Interviewer: A tyrosine stands out from one helix of the target, a STAS domain-containing protein from Streptosporangiales. What are we setting against it?

The target sequence: MTTGRLRITETEVDSRVSVVTVGGDLDMDTCHLLQAALARARPRVAIDLAALTSADSYGLTVLLATHRHAQAAGGRALVCGTGDLMRALFRQRGLDRVLELRATLEEAVAELRAL

The starting nanobody: DVQLVESGGGLVQAGGSLRVSCAASGRTSSTHAMGWFRQAPGKEREFVAAIHWFLDYAYYADSVKGRFTISRDSAKNTVYLQMNSLKPEDTAVYYCAADRDFLTIALSQIDDVDYWGQGTQVTVSS

The predicted pose of the binder on its target:
């Protein structure tokens, strides 16, 4: 069990595209940090989960919300960098049918910039 | 040990509005989400809207987005569904749901929902 701590890095790729990198534990105690980062992000956001080690229902709920948040801002959210454990969790909960998943951050950023 | 009581259903003309309520009582401390499902005669119960009690986040089915608003009153342990621009296709029994997990409700995992209300009928005439 990983001790709960969330690390977030926010990068503006350009005037329309942000990268939000998420590492550690995304749970009831930490998910507000991701909510705040997404509220600051440009309308097109790539959310990189490569360093994410765990997520609970609160954390997954914030990830579900990213799709609606981006649409409300006139943009789009792509989730990338998921490992096997996180992909299995997404599939178990049906999140893979709702979230727009890409294999890598590079793919996600390239796609968002081409819009 | 959680009881959900819906109210506010009725008959309304197409294009009209109606507000339904669901009051929760009992051991509600582990309830982290509430929401609404609906069931028309001969159809499966389908997700309408959910609200996360602590994150104050709302999620809607595509068929109602922009027309329906879910909200809550924490002091009364009550959730509301404001239904505007109603259509005959919205006619159904509306069921309140509560669960410890928002995603159970929001992603329509009906068999896993902790608590259901008895339902309230909404009828939209053309």
């Amino acid at each position: 069990m990983t001790t709960g701590r969330l690390r977030i890095t926010e990068t503006e790729v350009d005037s329309r595209v942000s990268v939000v990198t998420v590492g550690g534990d995304l749970d009831m105690d930490t998910c507000h940090l991701l909510q705040a980062a997404l509220a600051r992000a440009r309308p097109r956001v790539a959310i990189d989960l490569a360093a994410l080690t765990s997520a609970d229902s609160y954390g997954l709920t914030v990830l579900l919300a990213t799709h609606r948040h981006a649409q409300a801002a006139g943009g789009r959210a792509l989730v990338c960098g998921t490992g096997d454990l996180m992909r299995a969790l997404f599939r178990q909960r049906g999140l893979d049918r709702v979230l727009e998943l890409r294999a890598t951050l590079e793919e996600a950023v390239a796609e968002l910039r081409a819009l | 040990d959680v009881q959900l009581v819906e109210s506010g259903g009725g008959l309304v003309q197409a294009g009209g509005s109606l507000r339904v309520s669901c009051a929760a009582s009992g051991r509600t401390s582990s309830t982290h989400a509430m929401g609404w499902f609906r069931q028309a005669p001969g159809k499966e119960r389908e997700f309408v809207a959910a609200i996360h009690w602590f994150l104050d986040y709302a999620y809607y089915a595509d068929s109602v987005k922009g027309r329906f608003t879910i909200s809550r009153d924490s002091a009364k342990n009550t959730v509301y569904l404001q239904m505007n621009s109603l259509k005959p296709e919205d006619t159904a029994v509306y069921y309140c749901a509560a669960d410890r997990d928002f995603l159970t409700i929001a992603l329509s995992q009906i068999d896993d929902v902790d608590y259901w209300g008895q339902g309230t009928q909404v009828t939209v005439s053309s």

Designer: Counting sequentially along each chain, without antibody numbering, that tyrosine is the target's Y58. The binder's H32 in CDR1 hydrogen-bonds to it, and H52, F54 and L55 in CDR2 pack against it. CDR3 reaches along the same helix and across to the target's R93. Every structure and binding outcome here comes from a computer prediction, with nothing measured.

Interviewer: What does the substitution L55P do?

Designer: It is predicted to be very harmful. The binder's L55 rests against the target's Y58 and T61, and with proline no reliable pose emerges. Proline shortens the side chain and constrains the backbone, and either could upset CDR2.

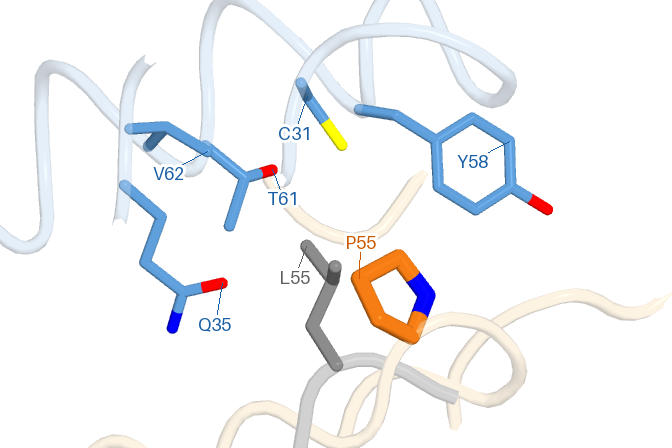
L55P near the target's Y58 and T61, with the old side chain gray, the new one orange and target residues blue. Here and below, any dashes link polar atoms that lie close in one sampled model; a bond that most other predictions lack is treated as absent in the text.

Interviewer: How about Y59N/F102I/L107Q?

Designer: Predicted affinity is far lower, and the model cannot place the binder confidently. Originally Y59 lies against the target's L64 and R68, F102 against T61, and L107 against L64, G94 and L95. Putting polar amides beside those leucines may be costly, though no substitution is tested alone.

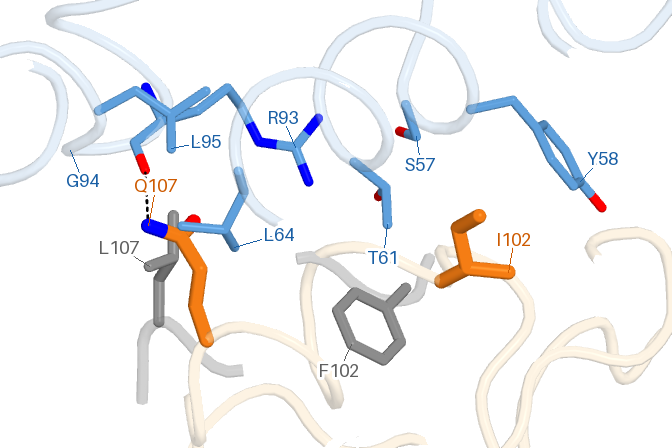
L107Q and F102I with the target's T61, L64, G94 and L95.

Interviewer: And Y57T/D101F/F102Y?

Designer: The predicted effect is strongly negative, with no dependable pose. Threonine shrinks the side chain covering the target's T61 and A65, while phenylalanine cannot reproduce D101's hydrogen bond to the target's S57 or salt bridge with R93. F102Y adds only a hydroxyl, but its share is unknown.

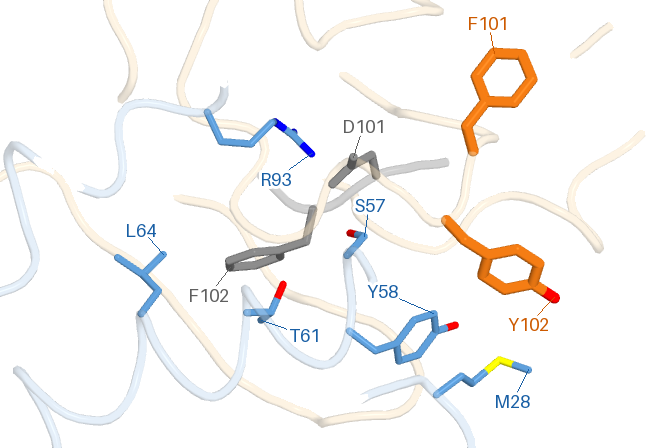
D101F and F102Y overlaid on the earlier pose, near the target's S57, T61 and R93.

Interviewer: What comes of Y59W/F102D/L107I?

Designer: That variant is far inferior by the score, and its placement is uncertain. Aspartate puts a charge where a ring meets the target's T61, while tryptophan and isoleucine reshape the side chains beside the target's L64. Any of them could be responsible.

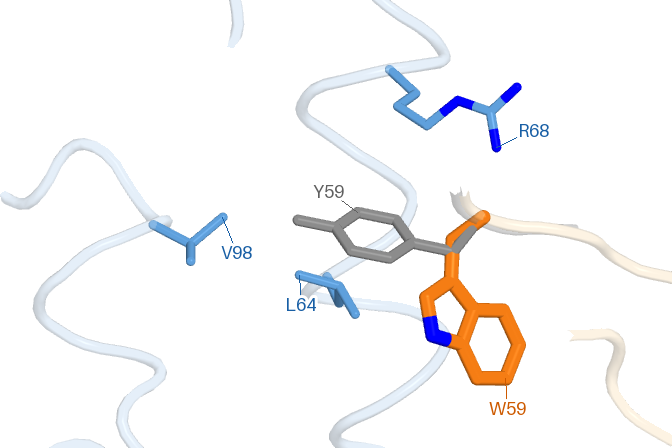
Y59W overlaid on the earlier pose, beside the target's L64, R68 and V98.

Interviewer: What about Q109R, in CDR3?

Designer: It is predicted to be harmless, scoring about the same. Glutamine only grazes the target's Q92 and R93, while arginine lies against R93. Perhaps the added contact is offset by bringing like charges together. The starting design remains the running best.

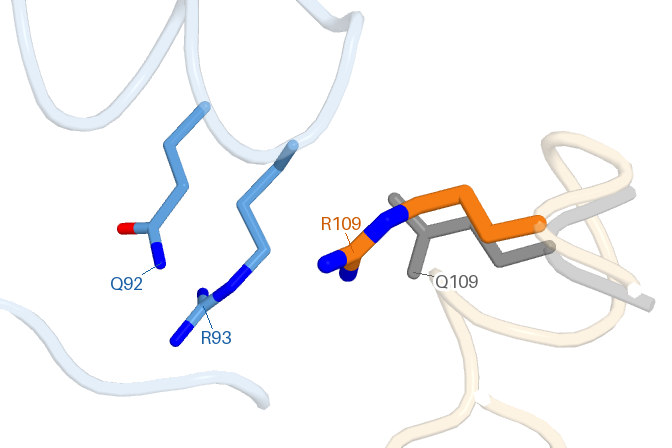
Q109R beside the target's Q92 and R93.

Interviewer: Where does Y59F/L103S/L107R land?

Designer: Far lower in predicted affinity, without a trustworthy pose. The binder's L103 normally touches the target's L60 and R93, and L107 touches L64 and L95. Serine and arginine plausibly spoil that greasy packing, although Y59's missing hydroxyl cannot be excluded.

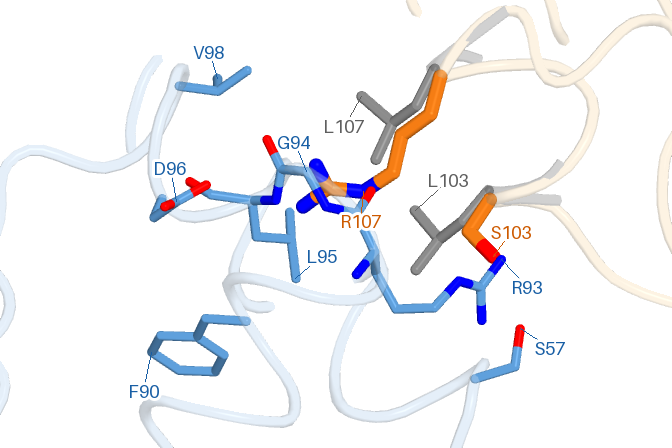
L107R and L103S overlaid on the earlier pose, near the target's R93, G94 and L95.

Interviewer: What happens with W53L, in CDR2?

Designer: It is predicted to be helpful, and becomes the running best. Neither tryptophan nor leucine makes lasting contact with the target, so the contacts don't explain the gain. A smaller side chain might let the loop settle differently.

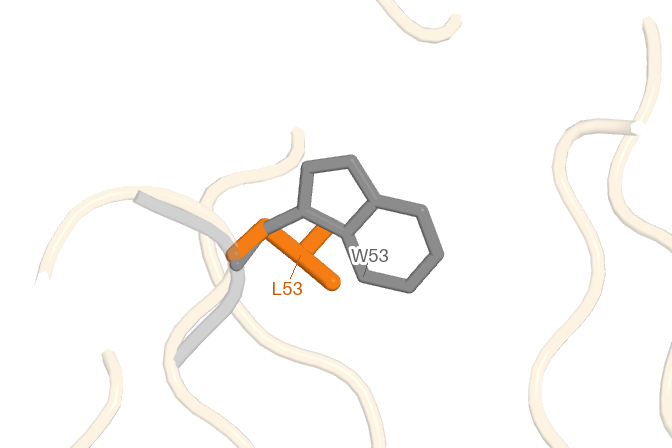
W53L, with no target residue close enough to draw.

Interviewer: On that background, what about F54Y/L55V/L103Y?

Designer: The predicted effect is heavily negative, and no convincing pose forms. In the running best, F54 just brushes the target's Y58, L55 meets Y58 and T61, and L103 meets L60 and R93. Valine may fall short, or either tyrosine may fit poorly; this round cannot separate them.

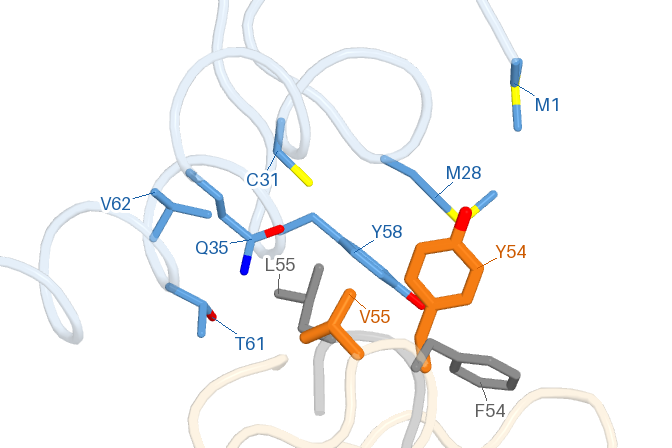
L55V and F54Y overlaid on the earlier pose, near the target's C31, Y58 and T61.

Interviewer: And T31I/A33G/Q109R?

Designer: Predicted affinity is higher, so all three carry forward. Binder positions 31 and 33, in CDR1, have no stable target contact before or after. Q109, which by now hydrogen-bonds to the target's R93 and its backbone, gives way to an arginine that packs against R93 and bonds to Q92's backbone. The binder's Y60 loses a backbone hydrogen bond to the target's R68. Since Q109R alone made little difference earlier, CDR1 may contribute, but that is inference.

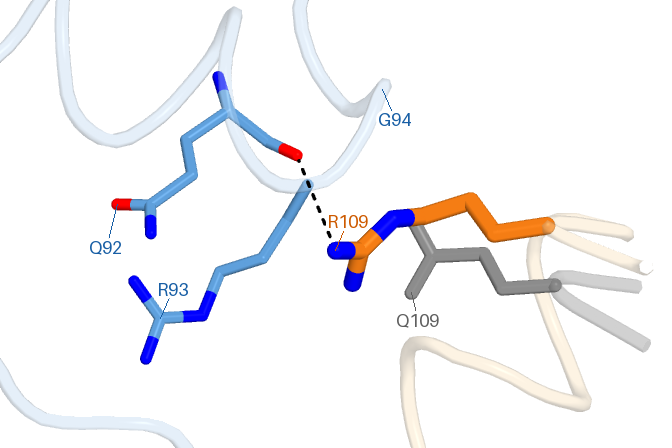
Q109R with the target's Q92, R93 and G94.

Interviewer: How does L103F fare?

Designer: It is much inferior by the score. Leucine here contacts the target's L60, whereas phenylalanine reaches S57, L60, T61, L64, R93 and L95. Meanwhile the binder's H32 loses its hydrogen bond to the target's Y58. The ring may wedge in at the expense of the surrounding fit, so touching more need not help.

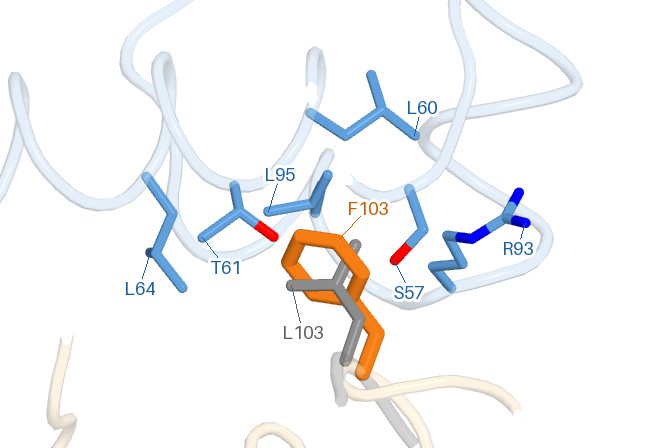
L103F among the target's S57, L60, T61, L64, R93 and L95.

Interviewer: What does D101W do?

Designer: It is predicted to be severely harmful. Aspartate accepts a hydrogen bond from the target's S57 and pairs with R93; with tryptophan, the pose becomes unreliable. As with the earlier phenylalanine, a bulky neutral ring seems a poor replacement for that small negative group.

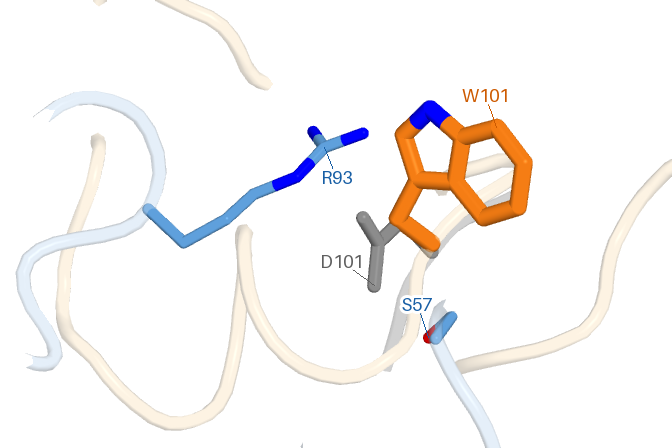
D101W beside the target's S57 and R93.

Interviewer: What about H52F/Y57F/R109Y?

Designer: Predicted affinity is much lower. F52 keeps histidine's contacts with the target's Y58 and T61, F57 adds L64 to T61 and A65, and Y109 bonds to the backbone of R93 and G94. The binder's F54 gains the target's M28 and C31, and L55 leaves Y58 and T61 for Q35. D101 loses its bond to the target's S57. These mixed changes identify no clear cause.

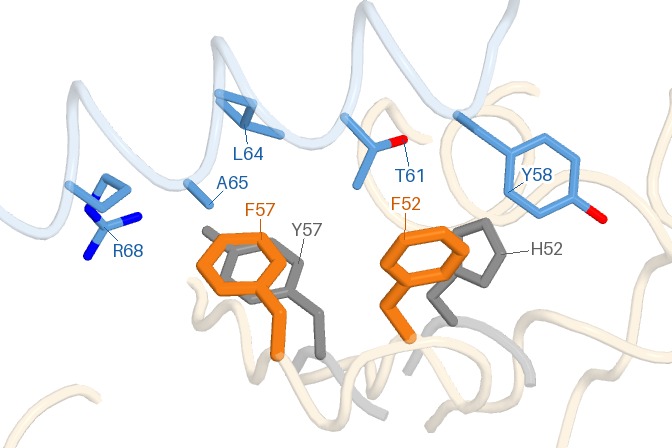
Y57F and H52F near the target's Y58, T61, L64 and A65.

Interviewer: And F102P?

Designer: Its predicted effect is sharply negative, leaving no credible pose. Proline removes the ring lying on the target's T61 and restricts CDR3 between D101 and L103, so packing and loop shape could both suffer.

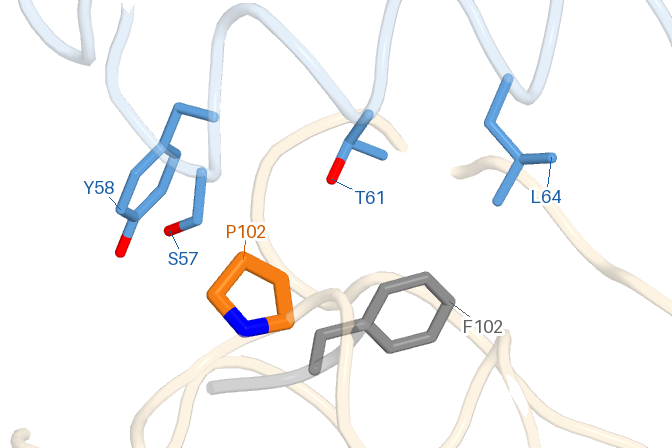
F102P near the target's S57, Y58, T61 and L64.

Interviewer: What follows from H52D/F102Y/R109Y?

Designer: It is superior by the score and becomes the running best. D52 keeps the target's T61 but lets go of Y58, Y102 still lies on T61, and Y109 hydrogen-bonds to R93's backbone in place of arginine's bond to Q92's. The binder's F54 gains the target's M28 and C31, L55 trades Y58 and T61 for C31, and the binder's H32 loses its bond to Y58. Removing a positive charge beside R93 may help. Still, both new tyrosines also appear in poorer variants, and no substitution earns the credit alone.

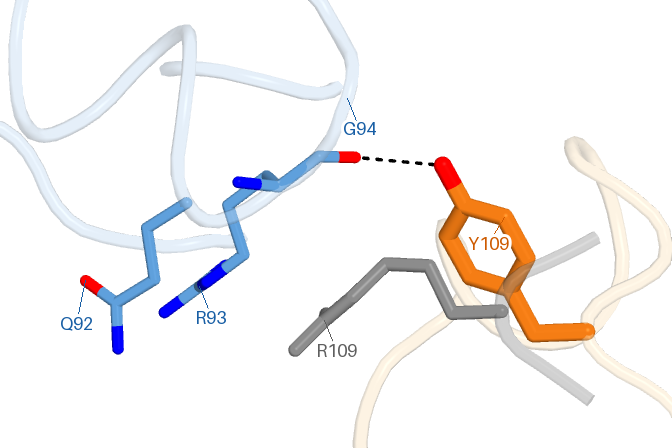
R109Y beside the target's Q92, R93 and G94.

Interviewer: How does Y57D turn out?

Designer: It is predicted to be highly harmful. The tyrosine now spans the target's Q35, T61, V62 and A65, while aspartate instead hydrogen-bonds to H69. The pose moves, with D52 leaving the target's T61 and L55 leaving the target's C31 and H32. One polar bond apparently cannot replace the broad cover of a ring.

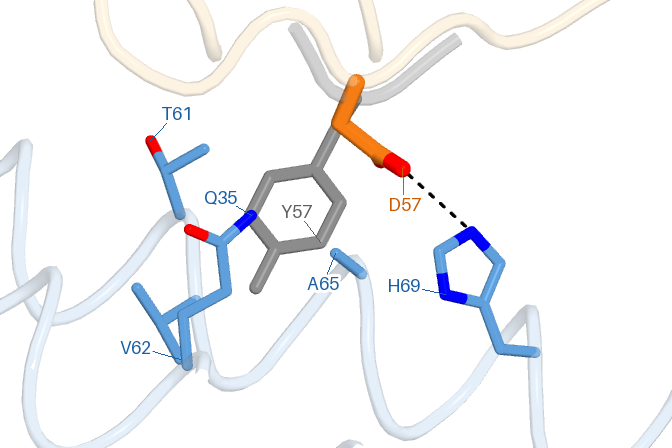
Y57D with the target's Q35, T61, V62, A65 and H69.

Interviewer: And L103Y?

Designer: Predicted affinity drops a long way. Leucine fits against the target's L60, L64 and R93. Tyrosine trades L64 for S57 and hydrogen-bonds to R93, but the binder shifts, and both D101's salt bridge and Y109's bond to R93's backbone disappear. As with phenylalanine, the ring seems too bulky here.

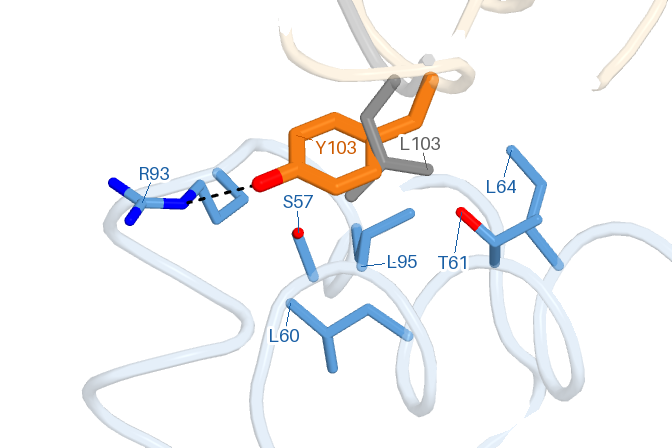
L103Y among the target's S57, L60, L64 and R93.

Interviewer: Which design comes out best overall?

Designer: The one carrying T31I/A33G/H52D/W53L/F102Y/Q109Y. It is far superior to the start by the score, and its interface is confidently predicted.

Its sequence: DVQLVESGGGLVQAGGSLRVSCAASGRTSSIHGMGWFRQAPGKEREFVAAIDLFLDYAYYADSVKGRFTISRDSAKNTVYLQMNSLKPEDTAVYYCAADRDYLTIALSYIDDVDYWGQGTQVTVSS

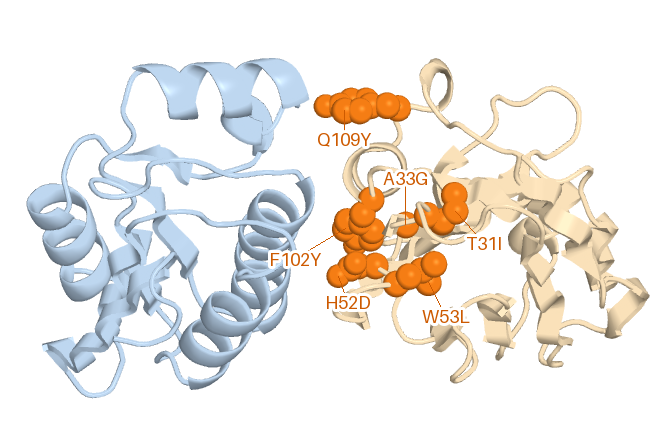
The final complex, with the target pale blue, the binder pale orange and side chains that differ from the start as orange spheres.

Interviewer: So what does this target want from a binder?

Designer: The predictions favor nonpolar cover along the helix bearing the target's Y58, T61 and L64, with a negative charge facing R93. In CDR3, that means aspartate at 101 for the salt bridge, an aromatic ring at 102 over T61, and leucine at 103 against L60 and L64. Tyrosine at 109 can reach R93's backbone.

In CDR2, they favor a broad ring at 57 and leucine at 55, with F54 against the target's M28, C31 and Y58. The binder's Y59 and L107 are worth keeping, though they are only ever changed in combinations. Positions without target contact matter too, as leucine at 53 shows.

The predictions argue against proline at 55 or 102, aspartate at 57, and rings at 101 or 103, where extra contacts come with the loss of existing polar bonds.